The target is SdhE, an FAD assembly factor from Oceanospirillaceae: MYSETDIKRLGWHCRRGMLELDVLLAPFLDQRFRSLPYEDQQRFEKLIECEDQDIFAWVMRNSEPEDPELQRIVNVILDDGQV

The starting binder is a nanobody: QVQLQESGGGLVQAGGSLRLSCAASERSSSIKAVGWFRQGPGKEREFAAAISLKRGTTYYADSVKGRFTISRDNDKNTVYLQMNSLKPDDTAVYYCAAAKVALVVLWTFASIYNYWGQGTQVTVSS

Folding the sequences together gives this model.
Amino acid sequence: MYSETDIKRLGWHCRRGMLELDVLLAPFLDQRFRSLPYEDQQRFEKLIECEDQDIFAWVMRNSEPEDPELQRIVNVILDDGQV
Amino acid sequence: QVQLQESGGGLVQAGGSLRLSCAASERSSSIKAVGWFRQGPGKEREFAAAISLKRGTTYYADSVKGRFTISRDNDKNTVYLQMNSLKPDDTAVYYCAAAKVALVVLWTFASIYNYWGQGTQVTVSS
């Protein structure tokens, strides 16, 4: 179970210095993370531990993660924002 | 391989109108959004407008809002930028670009666009 302290810590990790990722990940954490199933919350934590270049390539659909857990959370994030 | 080709650029007097077209070489289900960027003399490339291909959601830079209209023609694989009330400051090379994601929050970043046209010159005289 993620506490508000845990979410605040995740928020610090979402500040990566790559603006494209910051504007995608920080609002997702603030607005959608708490309503996710616990397993997807764990996947999100795993995702933000990856390198910026890898996350960015996945978000742009230039590549896909080999890890199915990362594949799932990338899709969750992208589906949440798609118009 | 998707290729994008802009057309419709040219010379126009201030207050005039132009319609730019962005034609894709083939249909691709992976393309979710098309955007227009522009680069004026001595300036950095900047976002102008974007549209999602499925839902038709649009987003405009403040500098063009109310004057430019982006639209799509599903049957022709073509996106249009109708530019009205043109000003000398609109003088630029206009590029269309296509992205595999339709996330409005990301549309202003050139780095998220996977395919780019060669650009078409728009010159607005006073």
């Amino acid at each position: 179970m993620y506490s508000e302290t845990d979410i605040k810590r995740l928020g610090w990790h979402c500040r990566r210095g790559m603006l494209e990722l910051d504007v995608l990940l920080a609002p997702f954490l603030d607005q959608r993370f708490r309503s996710l199933p616990y397993e997807d919350q764990q996947r999100f934590e795993k995702l933000i531990e990856c390198e910026d270049q890898d996350i960015f390539a996945w978000v742009m659909r230039n590549s896909e993660p080999e890890d199915p857990e990362l594949q799932r959370i990338v899709n969750v994030i992208l589906d949440d924002g798609q118009v | 391989q998707v290729q994008l080709q802009e057309s419709g650029g040219g010379l126009v007097q201030a207050g005039g109108s132009l319609r730019l077209s962005c034609a894709a070489s083939e249909r691709s289900s992976s393309i979710k959004a098309v955007g227009w960027f522009r680069q004026g003399p001595g300036k950095e490339r900047e976002f102008a407008a974007a549209i999602s291909l499925k839902r038709g959601t649009t987003y405009y830079a403040d500098s063009v809002k109310g004057r430019f209209t982006i639209s799509r023609d599903n049957d022709k694989n073509t996106v249009y930028l109708q530019m009205n009330s043109l000003k000398p400051d609109d003088t630029a090379v206009y590029y269309c670009a296509a992205a595999k994601v339709a996330l409005v929050v990301l549309w202003t970043f050139a780095s998220i666009y996977n395919y780019w046209g060669q650009g078409t010159q728009v010159t607005v005289s006073s």

The site on the target combines helical residues L19, E20, V23, L24, F56, V59, M60, L78 and G81 with loop residues R61, N62, Q82 and V83, the last in the sequence. The nanobody reaches it through CDR2 and CDR3. Numbering runs sequentially along each chain, without an antibody scheme.

All structures and binding changes here are computed, and none was measured in the lab. Each candidate mutates the nanobody and is compared with the reference, the best design so far.

## Candidate 1: S28->T and W107->F

S28 in CDR1 has no stable target contact, while W107 in CDR3 rests on the target's V83. Is complex formation favoured or disfavoured by S28->T with W107->F?

Prediction: Neither; it is about the same. T28 stays unengaged and F107 only grazes V83, suggesting that tryptophan's full bulk is dispensable.

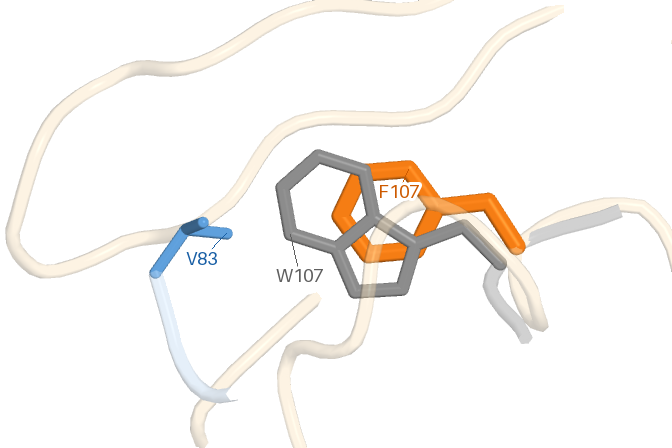
W107->F beside target V83, with the old side chain gray, the new one orange and target residues blue. These views use one predicted model apiece and draw its polar contacts as dashes; the text counts only contacts that most of the models share.

## Candidate 2: A102->G and V104->P

Both CDR3 residues touch the target's V83, and A102's backbone hydrogen-bonds to target Q82 and V83. Is A102->G with V104->P deleterious to binding?

Prediction: Yes, deleterious. P104 keeps its contact, but G102 merely brushes target G81, Q82 and V83. Glycine may loosen the loop, though this pair cannot separate the two effects.

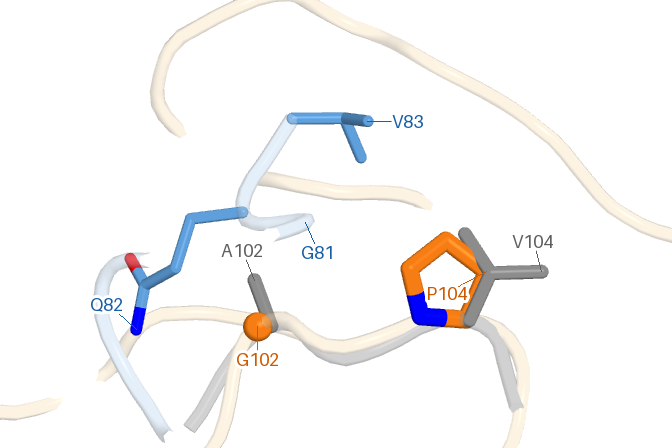
A102->G and V104->P with target G81, Q82 and V83.

## Candidate 3: L106->F and F109->Y

In CDR3, L106 lies against the target's E20, and F109 covers target L19, E20 and V23. Does L106->F with F109->Y compromise binding relative to the reference?

Prediction: Yes, severely. The model finds no reliable pose, leaving no contacts to interpret. Both side chains grow, so crowding is one possibility.

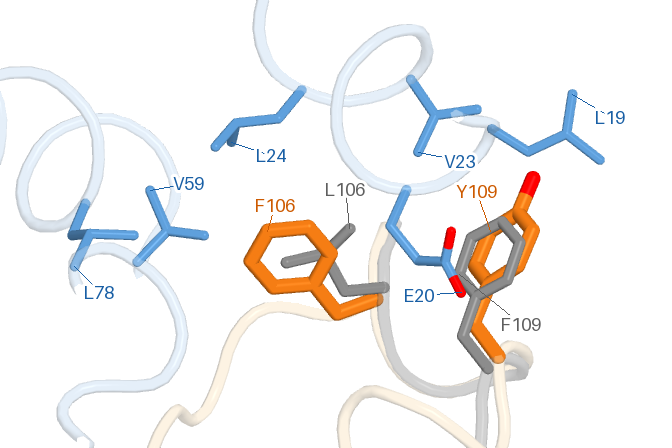
L106->F and F109->Y with target L19, E20, V23, L24, V59 and L78.

## Candidate 4: S52->F

S52 in CDR2 touches the target's V83 and hydrogen-bonds to its backbone. Does S52->F favour or disfavour complex formation?

Prediction: It disfavours it. F52 still touches V83, without the hydrogen bond. Binder L106 gains target V23, but binder T57 and A102 lose their packing on V83, and A102 its bond to target Q82. The ring probably disturbs the target's tail.

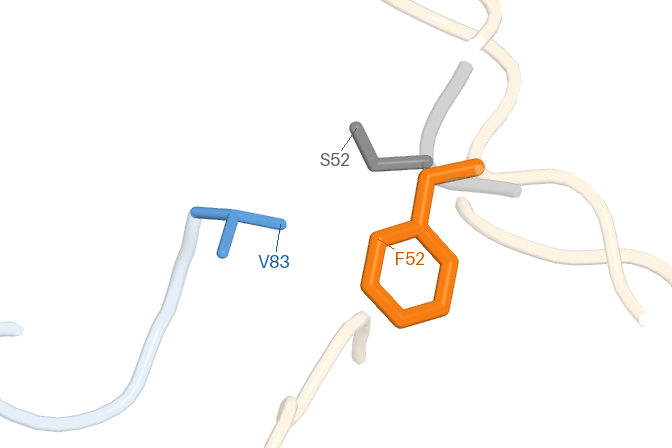
S52->F next to target V83.

## Candidate 5: S52->D

Here the same serine, bonded to the target's V83, becomes an acid. Is S52->D deleterious to binding?

Prediction: Yes, deleterious. D52 makes no lasting contact, binder R55 and T57 let go of V83, and binder A102 loses its bond to target Q82. A negative charge may be unwelcome near the target's terminal carboxylate.

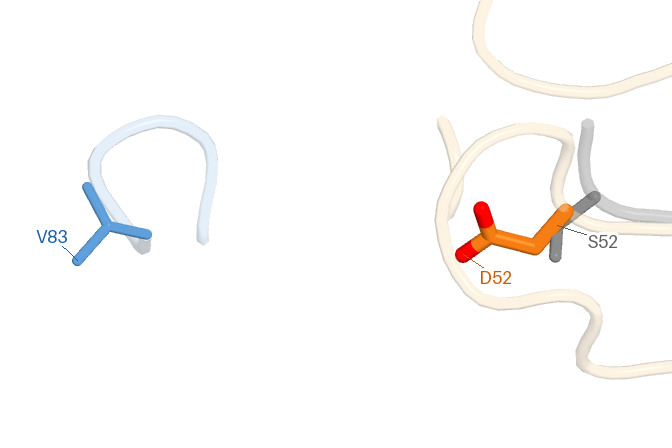
S52->D next to target V83.

## Candidate 6: S111->P

S111 in CDR3 hydrogen-bonds to the target's E20 and contacts its F56. Does S111->P compromise binding?

Prediction: Yes, by a wide margin. P111 keeps F56 but loses the bond. Proline also removes the backbone NH and restricts the loop's shape, which may be the greater cost.

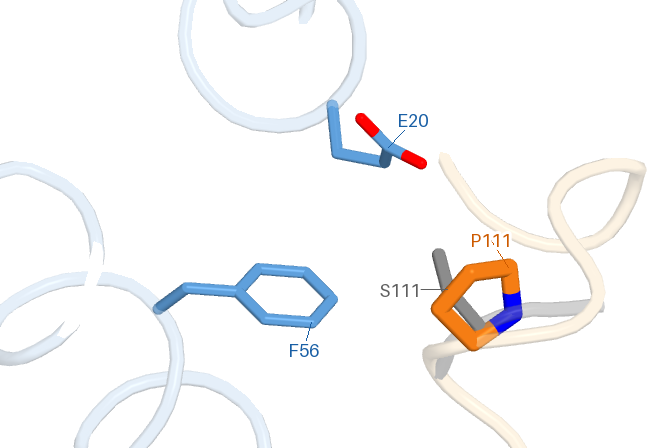
S111->P with target E20 and F56.

## Candidate 7: V101->F

V101 in CDR3 only skims target V59, R61, L78 and Q82. Is complex formation favoured or disfavoured by V101->F?

Prediction: Disfavoured. F101 does settle against target V59 and M60, so the contacts alone don't explain the loss. The space may be too tight for a ring.

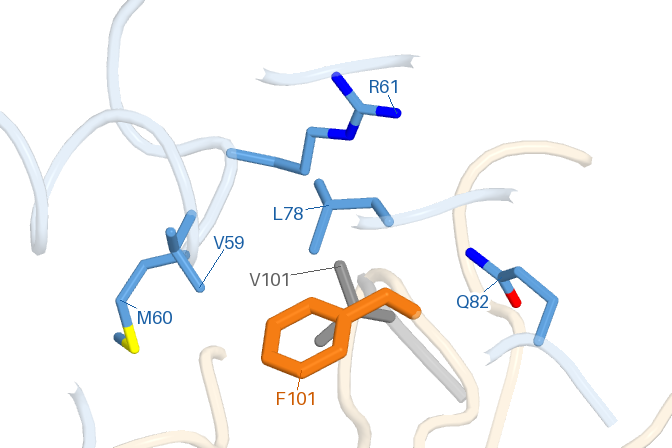
V101->F among target V59, M60, R61, L78 and Q82.

## Candidate 8: S111->K

Lysine now replaces the serine that meets target E20 and F56. Is S111->K deleterious to binding?

Prediction: No, it is neutral. K111 touches F56 with no hydrogen bond to E20. That bond therefore looks dispensable, and proline's problem was more likely its backbone.

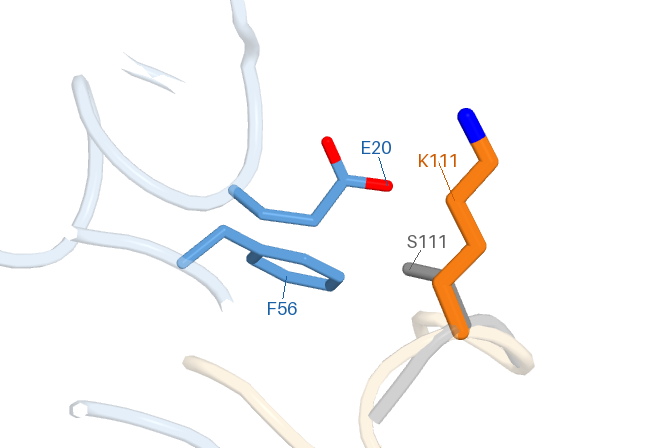
S111->K with target E20 and F56.

## Candidate 9: V101->N

The valine that skims target V59, R61, L78 and Q82 becomes polar. Does V101->N compromise binding relative to the reference?

Prediction: No, it roughly matches it. N101 hydrogen-bonds to the backbone of target V59. Asparagine is close to valine in size, and the bond may offset the cost of burying an amide.

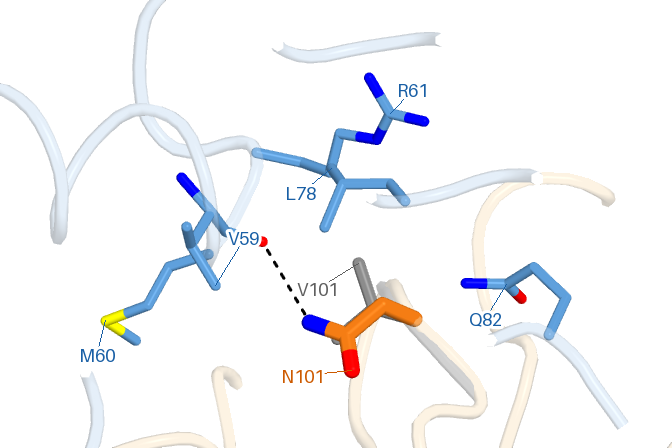
V101->N among target V59, M60, R61, L78 and Q82.

## Candidate 10: L106->F

L106, which rests on the target's E20, now changes alone. Does L106->F favour or disfavour complex formation?

Prediction: It disfavours it. F106 reaches target E20, L24 and V59, but the wider contact may come with strain. The drop is smaller than in candidate 3, suggesting that F109->Y added to the damage there.

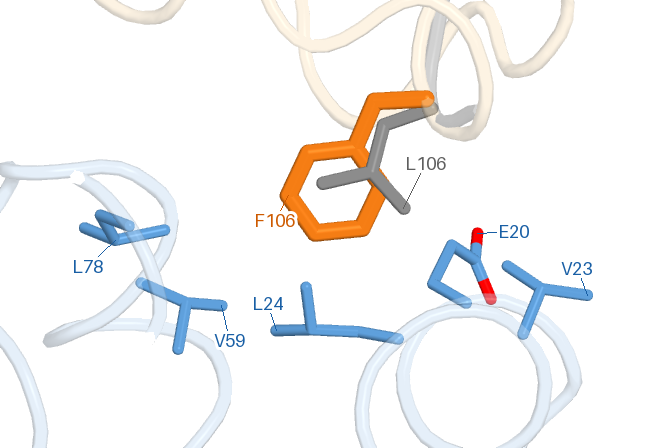
L106->F with target E20, V23, L24, V59 and L78.

## Candidate 11: A102->V

A102 sits against the target's V83, its backbone bonded to target Q82 and V83. Is A102->V deleterious to binding?

Prediction: Yes, strongly so. No trustworthy pose emerges. A branched side chain plausibly leaves too little room for the two backbones to pair.

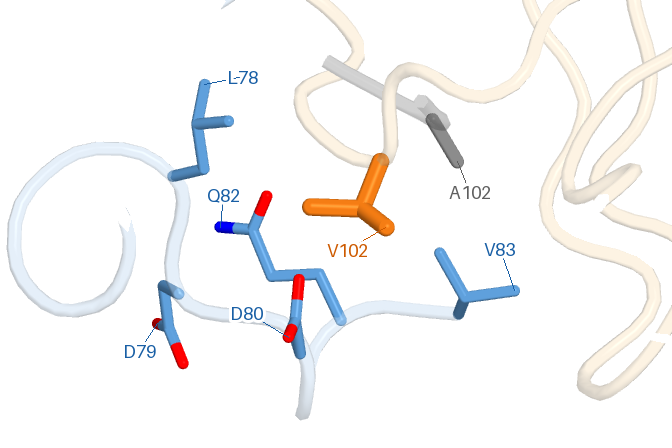
A102->V with target L78, D79, D80, Q82 and V83.

## Candidate 12: R55->K and V104->P

R55 in CDR2 and V104 in CDR3 both lean on the target's V83. Does R55->K with V104->P compromise binding?

Prediction: No, it's an improvement, and this becomes the reference. Both new residues still touch V83, so the contacts offer no explanation. Proline might stiffen CDR3 helpfully, but neither mutation can be credited alone.

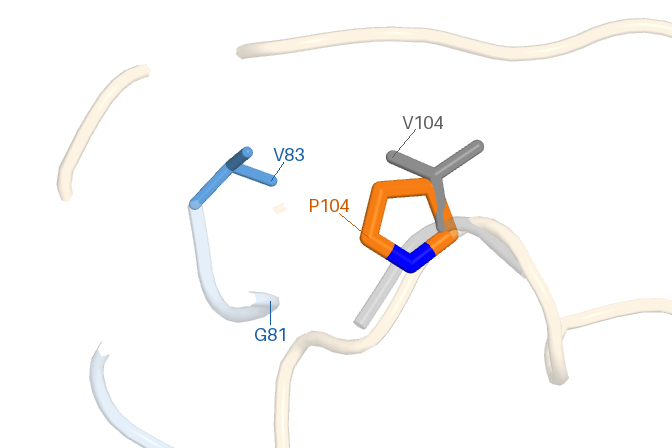
V104->P with target G81 and V83.

## Candidate 13: K100->R and F109->L

In CDR3, K100 lies along the target's R61, and F109 spans target L19, E20 and V23. Is complex formation favoured or disfavoured by K100->R with F109->L?

Prediction: Disfavoured. R100 keeps R61 and adds a hydrogen bond to target N62, but L109 misses V23. Binder S52 also loses its bond to target V83, and binder I112 its contact with target F56. Reduced hydrophobic coverage may be responsible, though either mutation could contribute.

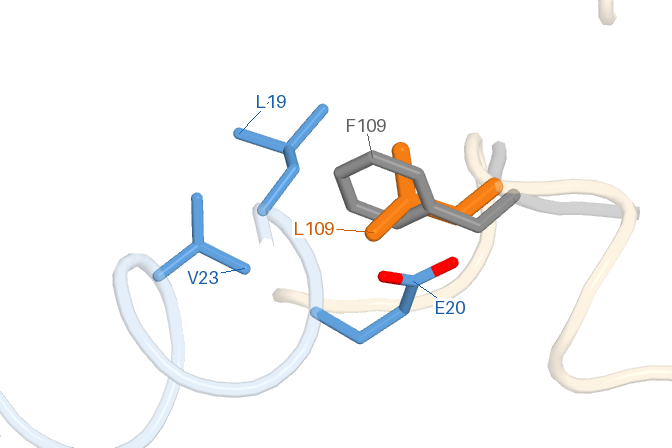
F109->L with target L19, E20 and V23.

## Candidate 14: N114->A

N114, late in CDR3, hydrogen-bonds to the target's N62. Is N114->A deleterious to binding?

Prediction: No; it is advantageous, and the mutation joins the reference. A114 hardly reaches N62. An exposed hydrogen bond competes with water and may be worth little, but the contacts don't show where the gain arises.

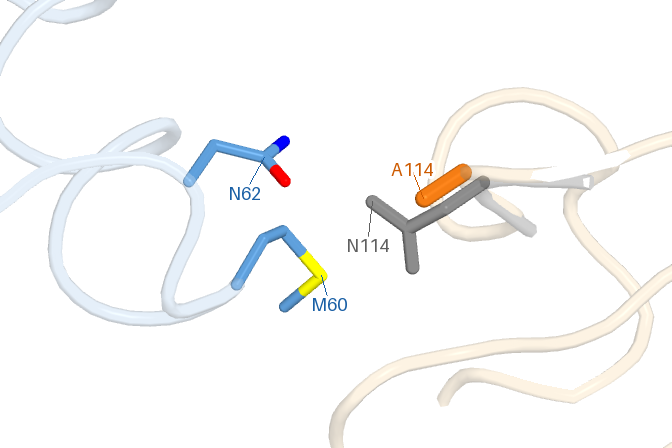
N114->A near target M60 and N62.

## Candidate 15: A99->S

A99, at the base of CDR3, has no stable target contact. Does A99->S compromise binding relative to the reference?

Prediction: No, it about matches it, and alanine stays. S99 is equally unengaged, so its hydroxyl probably has little to influence.

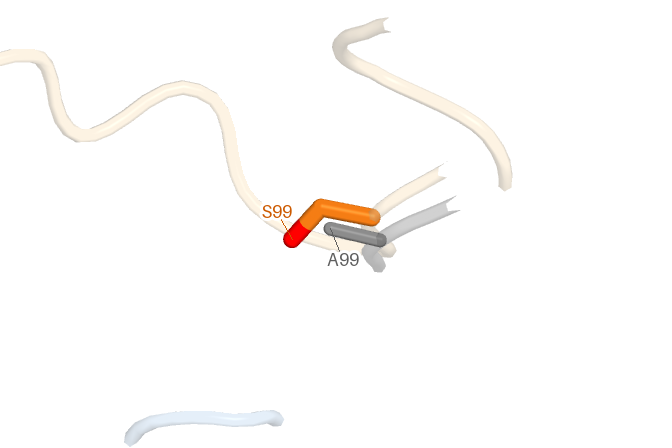
A99->S, with no target residue close enough to draw.

## Candidate 16: V101->I and S111->I

In the current reference, V101 nestles against target M60, L78 and Q82, while S111 hydrogen-bonds to target E20. Does V101->I with S111->I favour or disfavour complex formation?

Prediction: It strongly disfavours it. I101 keeps only M60, and I111 touches E20 and target F56 without the bond. Added bulk at either position could unseat the loop.

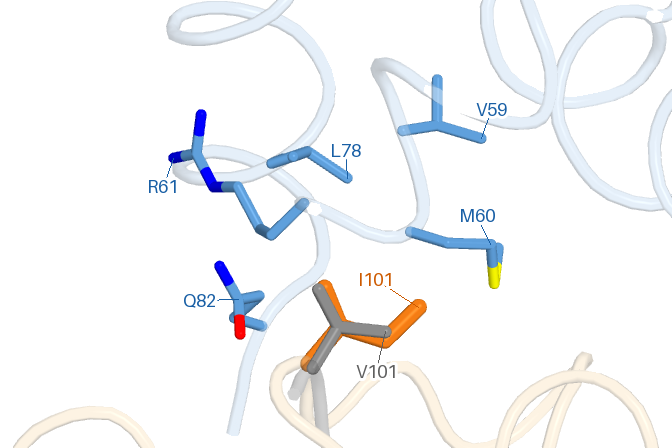
V101->I among target V59, M60, R61, L78 and Q82.

## Candidate 17: K32->A

K32 in CDR1 makes only glancing contact with the target's Q82. Is K32->A deleterious to binding?

Prediction: No; it is advantageous, and this becomes the reference. A32 has no stable target contact, but binder V101 now also meets target R61. Removing a long, charged side chain may let CDR3 settle closer.

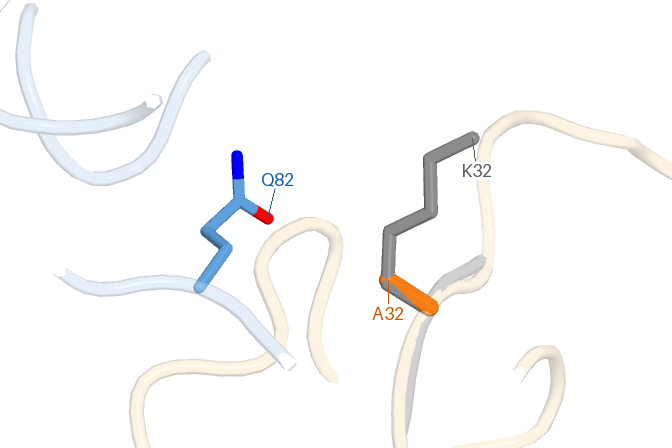
K32->A near target Q82.

## Candidate 18: A102->G

A102 still touches the target's V83 and pairs its backbone with target Q82 and V83. Does A102->G alone compromise binding?

Prediction: Yes, severely. G102 keeps both hydrogen bonds but loses the packing, and binder V101 comes away from target R61, L78 and Q82. Alanine's methyl seems to hold this stretch in place, which also fits candidate 2.

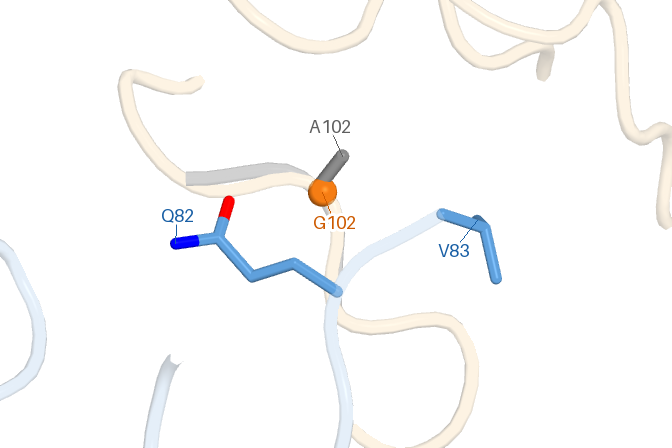
A102->G with target Q82 and V83.

## Candidate 19: V101->I

V101 now contacts target M60, R61, L78 and Q82. Is complex formation favoured or disfavoured by V101->I alone?

Prediction: Disfavoured. I101 retains only M60 and Q82, and binder L106 loses target V23. Even one extra carbon appears too much. The drop is milder than in candidate 16, hinting that S111->I hurt there too.

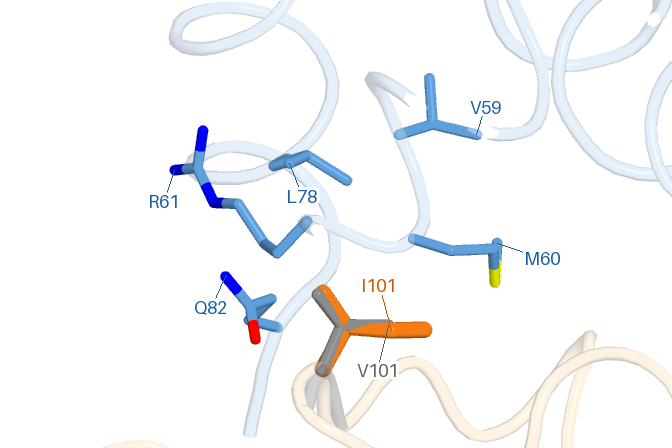
V101->I among target V59, M60, R61, L78 and Q82.

## The resulting design

The best design is candidate 17, carrying K32->A, R55->K, V104->P and N114->A: QVQLQESGGGLVQAGGSLRLSCAASERSSSIAAVGWFRQGPGKEREFAAAISLKKGTTYYADSVKGRFTISRDNDKNTVYLQMNSLKPDDTAVYYCAAAKVALPVLWTFASIYAYWGQGTQVTVSS

Its modelled interface is confident, and it is predicted to bind far better than the starting nanobody.

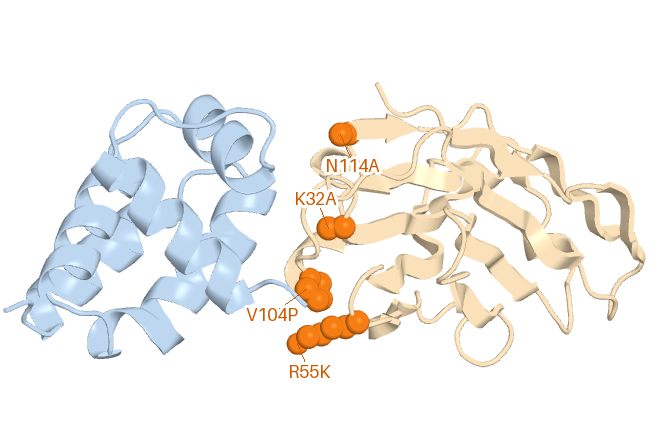
The final complex, with the target pale blue, the binder pale orange and the side chains that differ from the start as orange spheres.

## What SdhE wants from a binder

The predictions favour a close grip on the target's tail. Binder A102 pairs its backbone with target Q82 and V83, and alanine suits it far better than glycine or valine. Binder S52, K55, T57, P104 and W107 surround V83. Position 52 prefers a small, neutral side chain, lysine at 55 and proline at 104 help as a pair, and phenylalanine appears tolerable at 107.

Over the target's helices, the predictions favour hydrophobic side chains of the right size. Binder V101 and L103 meet target L78, binder V105, L106 and F109 cover target V23, and binder I112 rests on target F56 and M60. Keep 101 compact, as valine or asparagine, and keep leucine at 106. Phenylalanine is the safest choice at 109, although its replacements were only tried alongside other mutations.

At the edges, the predictions prefer alanine to lysine at binder position 32 and to asparagine at 114. Position 111 accepts serine or lysine, but avoid proline and probably isoleucine. Above all, avoid extra bulk at 52, 101, 102 and 106, where every larger replacement is predicted to weaken binding except the similarly sized asparagine at 101.